Minibinder design against a Bacillota stress-response A/B barrel domain-containing protein

Target sequence: MIRHVVMWKFRPGTEAEQNRFFEGLRGLQGVIPQLLRCEVAVNVGKGNYDAVLVSDFASLQDLETYKNDPRHKAVSALCKSIREDRVAVDYEF

Starting binder sequence: SHVVNEEARRRLRRLLRYYLSLVERYEAEGNVEKMKEALRELLEEGDEDFRYFIDEEDLRTLKEMAEEAKKPYQVFLVIYFLMYAVDKNY

Predicted structure:
Amino acid sequence: MIRHVVMWKFRPGTEAEQNRFFEGLRGLQGVIPQLLRCEVAVNVGKGNYDAVLVSDFASLQDLETYKNDPRHKAVSALCKSIREDRVAVDYEF
Amino acid sequence: SHVVNEEARRRLRRLLRYYLSLVERYEAEGNVEKMKEALRELLEEGDEDFRYFIDEEDLRTLKEMAEEAKKPYQVFLVIYFLMYAVDKNY
Repeated sequence: MIRHVVMWKFRPGTEAEQNRFFEGLRGLQGVIPQLLRCEVAVNVGKGNYDAVLVSDFASLQDLETYKNDPRHKAVSALCKSIREDRVAVDYEF
Repeated sequence: SHVVNEEARRRLRRLLRYYLSLVERYEAEGNVEKMKEALRELLEEGDEDFRYFIDEEDLRTLKEMAEEAKKPYQVFLVIYFLMYAVDKNY
């Protein structure tokens, strides 16, 4: 299985758009079959990124299929309009 | 052609700016029904121009998302996809 972990920093003053983005990500579960698990959380600590996604896929192929789904593309487009930085790790488990 | 695509892009930027502002106003009023109506108008008015930037499958899915939307964020997702495709930032 593959775990896809993403962290973002967002442009200041985009809290409304951030919440739409988080709702959008969570709304993909049960809609895109390849997305087996989706957990989105806001950072409560200091000096780091603003939020994290932890998501699970059966394979890298399924992750790629998910990324190319128009419903995910819409959520990704919103993120691109408000993020200042993005880091990601995909690992096998 | 390049000239035709750039004219379409300019028209779409104006439409998207107008409808994004309108949808934000309707959200502030708590009126999801008017948000959906505005989104339907945007998709209809821009249909020919969006086809220069968005393939048929994606556009069909966006129209389905628009019709099925029940919450404000779902309306915004469609608009953000449209904006990003027009500016080639995606």

The site spans two helical stretches of the target, Glu17 to Gly27 and Pro70 to Lys80, where charged side chains flank a nonpolar patch of Ala74, Val75, Ala77 and Leu78. The 90-residue binder meets it mainly with helix 4, with helices 1 and 3 contributing. All structures and binding outcomes here are computed predictions, and none comes from an assay.

Each round edits the current lead, initially the starting binder, and is compared with it. Edits carry forward only where stated.

Round 1. Together, p.Asp58Met and p.Tyr80Phe seem to diminish predicted affinity. In helix 3, Met58 still touches target Pro70 but cannot form aspartate's salt bridge with target Lys73. In helix 4, Phe80 stays against target Leu78 but lacks the hydroxyl for hydrogen bonding to target Arg20. Either loss could matter.

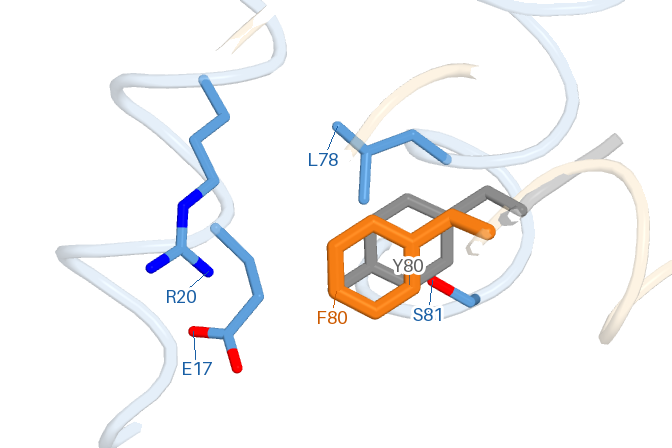
Close-up of p.Tyr80Phe with target Arg20 and Leu78, showing the old side chain in gray, the new in orange and target residues in blue. In every panel, a dashed line is a polar contact in that particular model; the text follows the consensus of the predictions, so the two can differ.

Round 2. There is reason to expect that p.Tyr73Asp makes binding weaker. The binder's Tyr73, in helix 4, lies across target Arg20, Glu23 and Gly24, and with aspartate there is no reliable model of the complex. A short acid probably covers this surface poorly and may repel target Glu23.

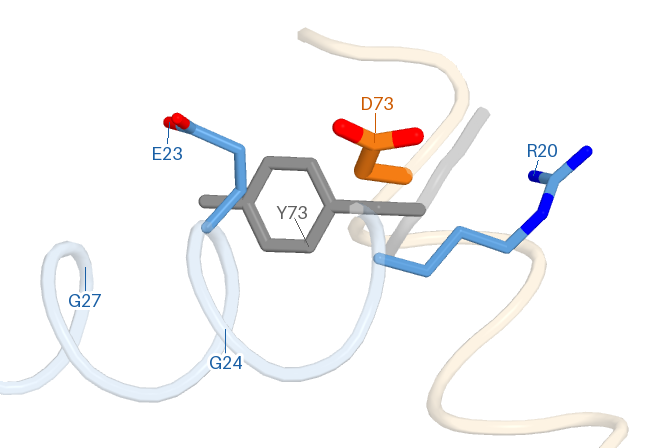
Close-up of p.Tyr73Asp with target Arg20, Glu23 and Gly24.

Round 3. Mutant p.Tyr73Asp with p.Phe76Met; predicted binding greatly diminished. Placement is again uncertain. The binder's Phe76, a turn along helix 4, normally rests against target Arg20. Since this pair fares worse than Asp73 alone, flexible methionine is probably a poor substitute for the flat ring, at least in this background.

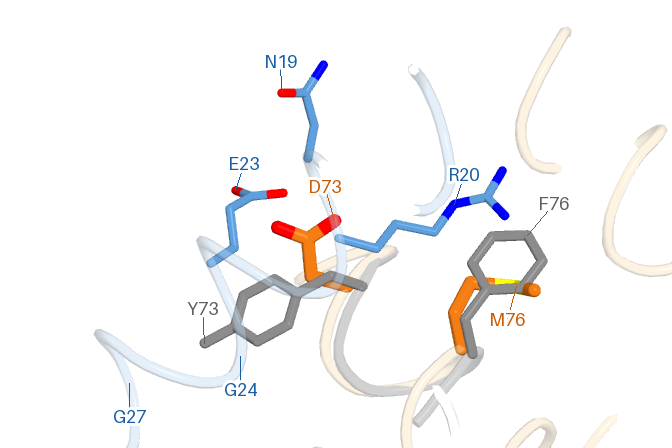
p.Tyr73Asp and p.Phe76Met laid onto the earlier design's pose, with target Arg20, Glu23 and Gly24.

Round 4. Flagging p.Glu27Gln with p.Phe81Leu — predicted to be far looser than the current lead. No dependable pose emerges. Glutamine removes the helix 1 charge that pairs with target Arg20, while leucine replaces a helix 4 ring spanning target Pro70, Lys73 and Ala74. Their effects cannot be separated.

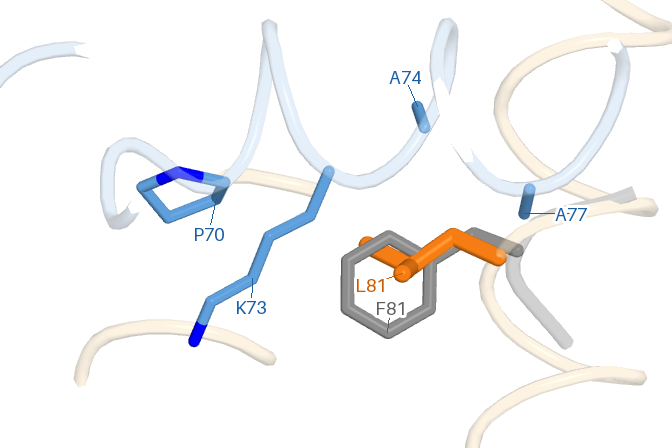
Close-up of p.Phe81Leu with target Pro70, Lys73 and Ala74.

Round 5. The pair p.Tyr73Leu and p.Tyr84Gln seems to lower modelled affinity. Leu73 reaches target Arg20 and Glu23 but no longer Gly24. Gln84, in helix 4, keeps target Ala77 but loses Lys80, and the binder's Phe76 leaves target Arg20. Smaller side chains plausibly cover less of the site.

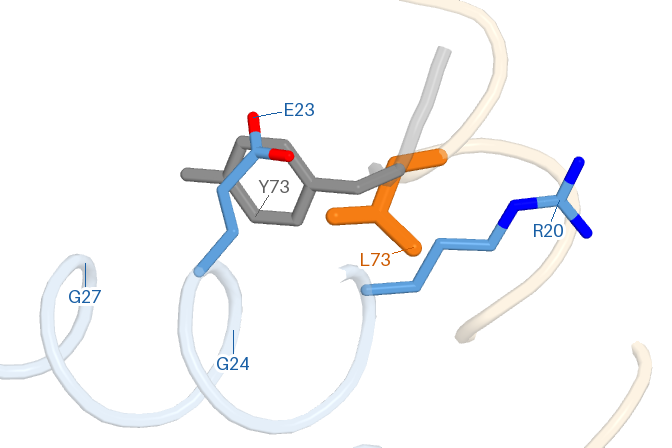
Close-up of p.Tyr73Leu with target Arg20, Glu23 and Gly24.

Round 6. There is reason to expect that p.Tyr80Val with p.Tyr90Asp leaves binding about as strong. Val80 gives up the hydrogen bond to target Arg20 but sits against target Ala77 and Leu78, so nonpolar packing may compensate. At the binder's tail, Asp90 loses tyrosine's contact with target Lys73. Neither lost contact appears indispensable.

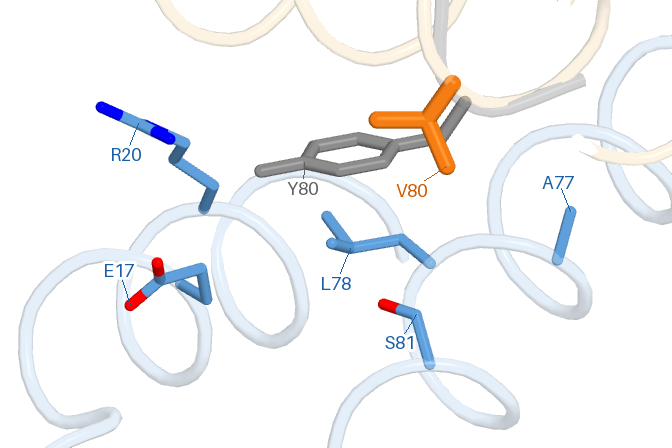
Close-up of p.Tyr80Val with target Arg20, Ala77 and Leu78.

Round 7. Mutant p.Tyr73Glu; predicted binding sharply diminished. As with aspartate, the complex cannot be modelled with confidence. A longer acid does not replace the ring over target Arg20, Glu23 and Gly24, suggesting that negative charge is unwelcome here despite the nearby arginine.

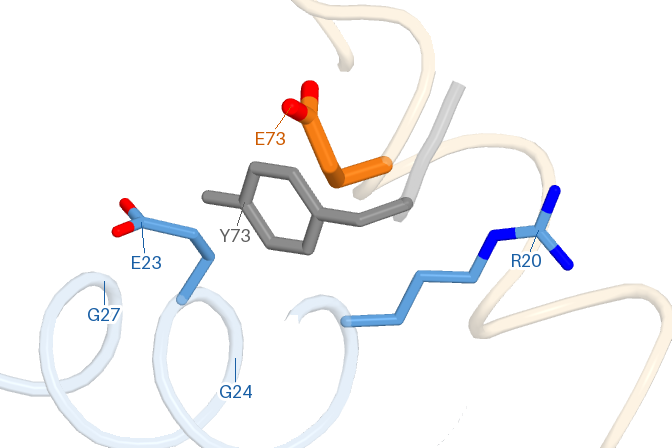
Close-up of p.Tyr73Glu with target Arg20, Glu23 and Gly24.

Round 8. Flagging p.Leu20Phe with p.Phe81Tyr — probably tighter than the current lead, by prediction. In helix 1, Phe20 grazes target Arg20, where leucine had no stable contact. Tyr81 keeps target Lys73 and Ala74 but releases Pro70. The binder's Tyr84 gains a hydrogen bond to target Lys80, while its Tyr90 leaves target Lys73. The new bond may help, but neither edit can be credited alone. Both carry forward.

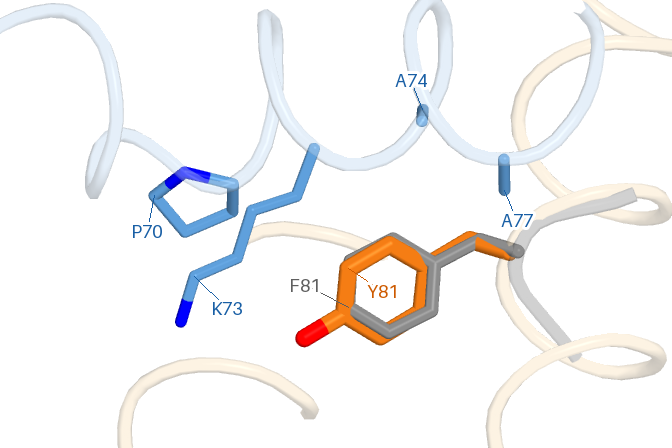
Close-up of p.Phe81Tyr with target Pro70, Lys73 and Ala74.

Round 9. Combining p.Tyr80Asp and p.Tyr81Phe seems to cut predicted affinity severely. The binder has no trustworthy placement. Phe81 was accommodated in the starting design, so suspicion falls more on Asp80, which would put a charge beside nonpolar target Leu78, although it is not tested alone.

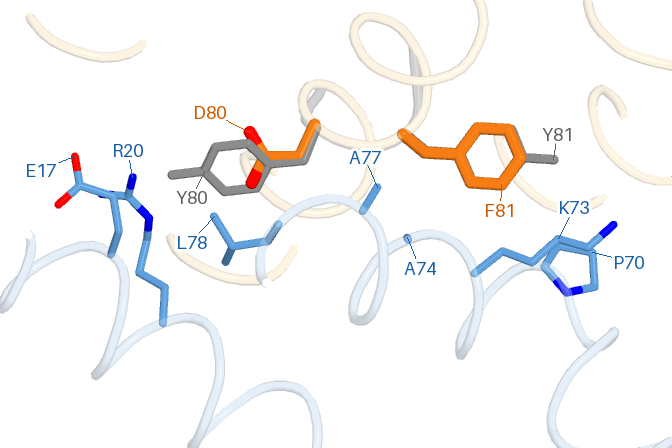
Close-up of p.Tyr80Asp and p.Tyr81Phe with target Arg20, Lys73, Ala74 and Leu78.

Round 10. There is reason to expect that p.Met65Asn makes binding much weaker. The binder's Met65, in helix 3, leans on target Arg71, and the variant yields no convincing pose. Short, polar asparagine probably cannot reproduce methionine's packing along the arginine side chain.

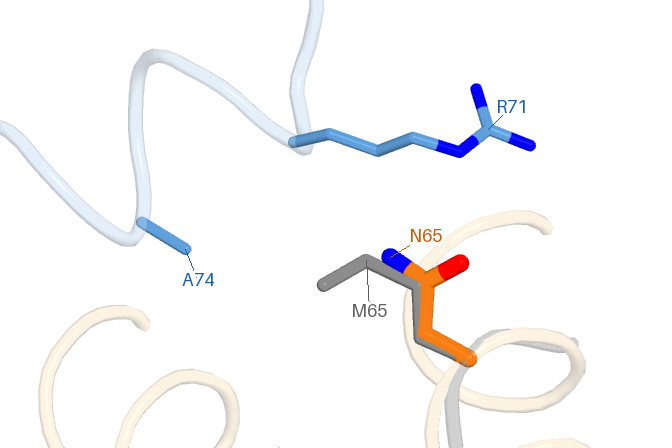
p.Met65Asn laid onto the earlier design's pose, with target Arg71 and Ala74.

Round 11. Mutant p.Thr61Val with p.Met83Arg; predicted binding greatly enhanced. In helix 3, valine swaps threonine's hydroxyl for a methyl group and extends contact from target Pro70 to Arg71, which also gains a salt bridge from the binder's Glu64. Arg83, in helix 4, just brushes target Ser81, where methionine had no lasting contact. Better nonpolar fit at helix 3 is a plausible cause, but the edits are not separated. Both carry forward.

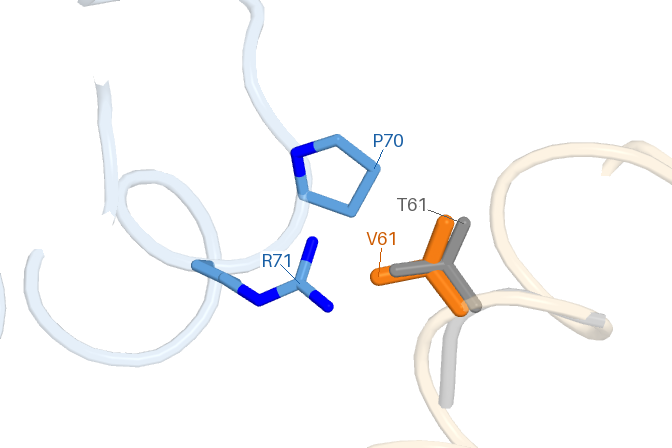
Close-up of p.Thr61Val with target Pro70 and Arg71.

Round 12. Flagging p.Glu27Lys with p.Tyr80Phe — predicted to be much looser than the current lead. Lys27 puts a positive charge near target Arg20 in place of a salt bridge, a likely source of repulsion. Phe80 keeps target Leu78 but loses both packing and hydrogen bonding with that arginine. The binder's Val61 and Glu64 also leave target Arg71, and its Tyr84 loses the hydrogen bond to target Lys80.

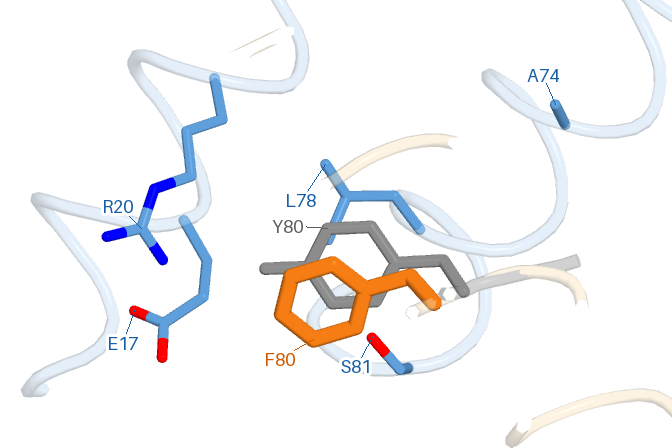
Close-up of p.Tyr80Phe with target Arg20 and Leu78.

Round 13. The edit p.Tyr90Phe seems to enhance predicted affinity. Neither ring at the binder's tail touches the target consistently, and the salt bridge from binder Glu64 to target Arg71 disappears, so the contacts do not explain the gain. The edit carries forward.

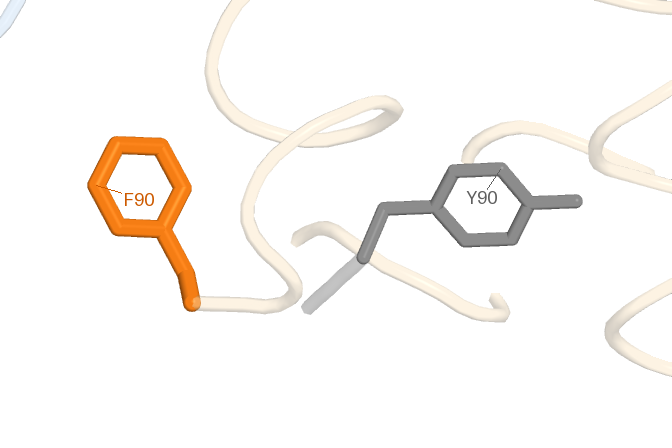
p.Tyr90Phe with the old binder laid onto the new pose and no target residue close enough to draw.

Round 14. There is reason to expect that p.Arg25Lys makes binding neither stronger nor weaker. This helix 1 position has no persistent target contact with either side chain, and the positive charge is conserved.

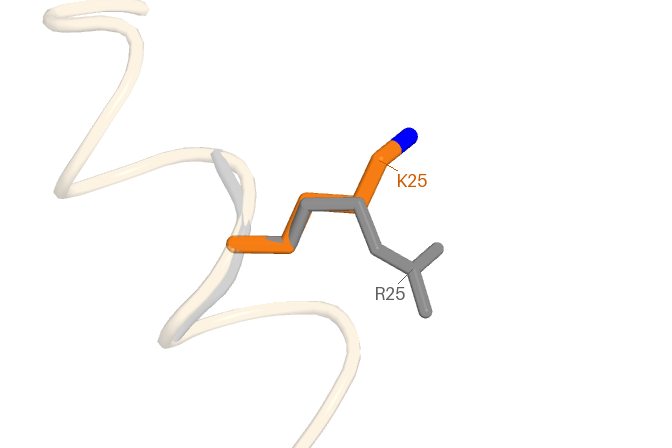
Close-up of p.Arg25Lys, with no target residue close enough to draw.

Round 15. Mutant p.Tyr73His with p.Tyr80Glu; predicted binding heavily diminished. His73 stays against target Arg20 and Glu23 and adds a hydrogen bond to the latter, but loses Gly24. Glu80 touches target Leu78 and, despite its charge, loses contact with target Arg20. The new bond apparently cannot offset the loss of both tyrosines.

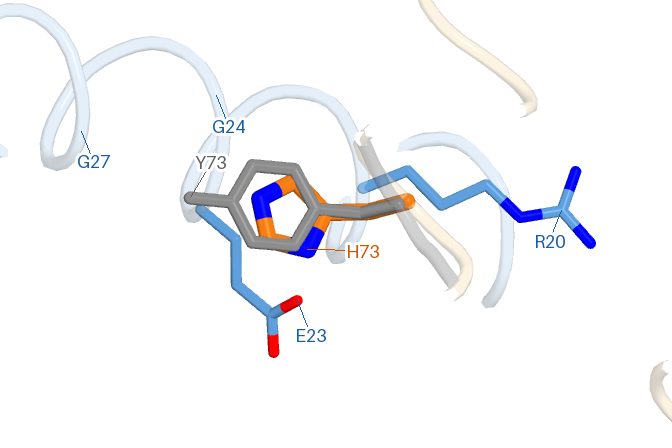
Close-up of p.Tyr73His with target Arg20, Glu23 and Gly24.

Round 16. Flagging p.Asn31Asp — probably indistinguishable from the current lead in modelled binding. Neither residue in this binder loop engages the target steadily, which may be why the added charge is tolerated.

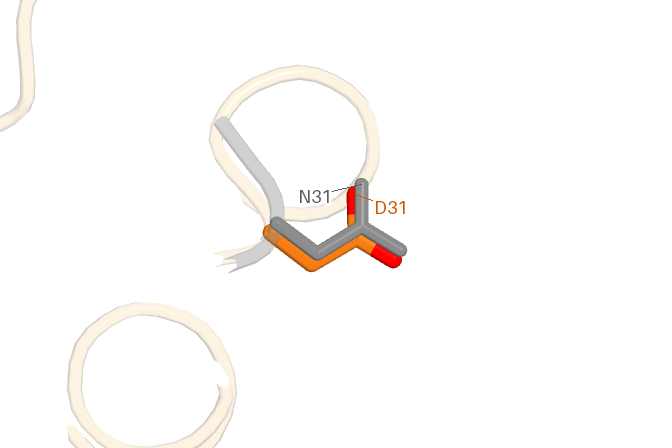
Close-up of p.Asn31Asp, with no target residue near enough to show.

Round 17. Together, p.Glu27Lys and p.Tyr80Gln seem to reduce computed affinity greatly. Lys27 forfeits the salt bridge and finds no stable partner. Gln80 retains target Leu78 and hydrogen bonds to target Ser81 instead of Arg20. As in round 12, both positions abandon that arginine, which probably accounts for the decline.

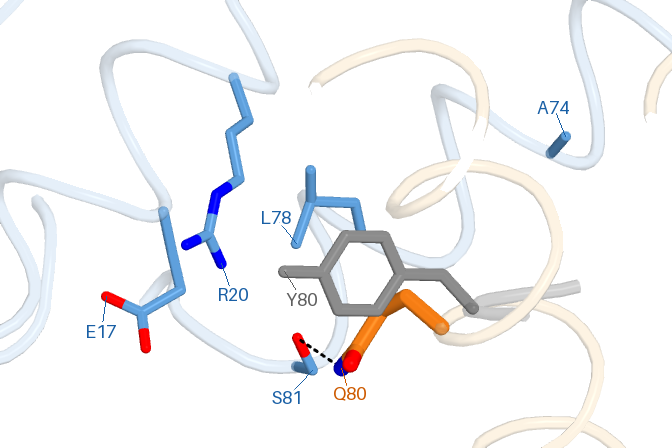
Close-up of p.Tyr80Gln with target Arg20, Leu78 and Ser81.

Round 18. There is reason to expect that p.Glu27Gln with p.Val61Ala makes binding far weaker. Gln27 offers target Arg20 a neutral hydrogen bond in place of the salt bridge. The smaller Ala61 still touches target Pro70, but the binder's Asp58 no longer packs there. Lost charge pairing and thinner packing may both contribute.

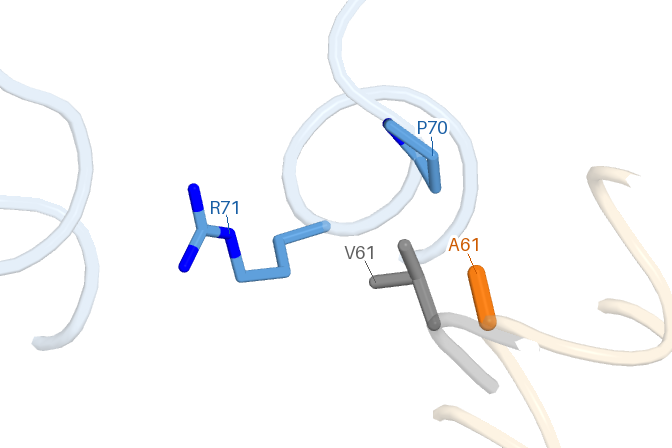
Close-up of p.Val61Ala with target Pro70 and Arg71.

The best design overall comes from round 13 and carries p.Leu20Phe, p.Thr61Val, p.Phe81Tyr, p.Met83Arg and p.Tyr90Phe. It is predicted to bind far better than the starting binder, with a confidently modelled interface.

Final binder sequence: SHVVNEEARRRLRRLLRYYFSLVERYEAEGNVEKMKEALRELLEEGDEDFRYFIDEEDLRVLKEMAEEAKKPYQVFLVIYYLRYAVDKNF

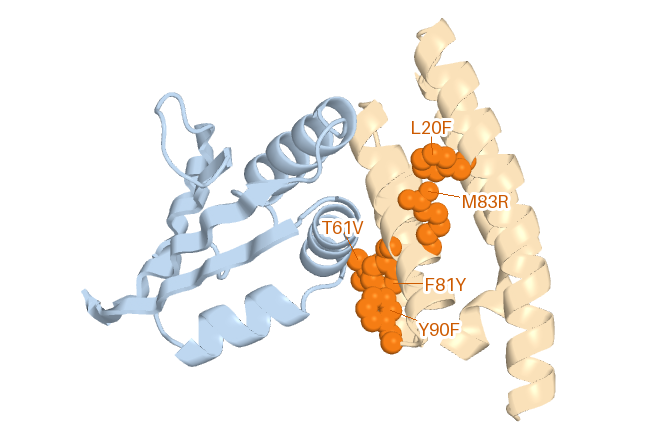
The whole final complex, with the target pale blue, the binder pale orange and side chains that differ from the start as orange spheres.

The predictions favor a binder that surrounds target Arg20 with an acid at position 27 and aromatic rings at 73 and 76. Every variant lacking Glu27 fares much worse, though each carries a second edit. Binder position 80 suits tyrosine, which reaches both target Arg20 and Leu78, but valine appears tolerable.

Along the other target helix, the predictions favor nonpolar binder Leu77 against Ala74 and Val75, Tyr81 against Lys73 and Ala74, and Tyr84 against Ala77 and Lys80. From helix 3, Val61 and Met65 supply nonpolar packing on target Pro70 and Arg71, and Asp58 pairs with target Lys73. Of these, only Met65 is tested alone.

On the binder, the predictions argue against acids or smaller side chains at 73, asparagine at 65 and, less directly, acids at 80 or loss of negative charge at 27. New hydrogen bonds do not appear to make up for lost aromatic packing or a lost salt bridge to target Arg20.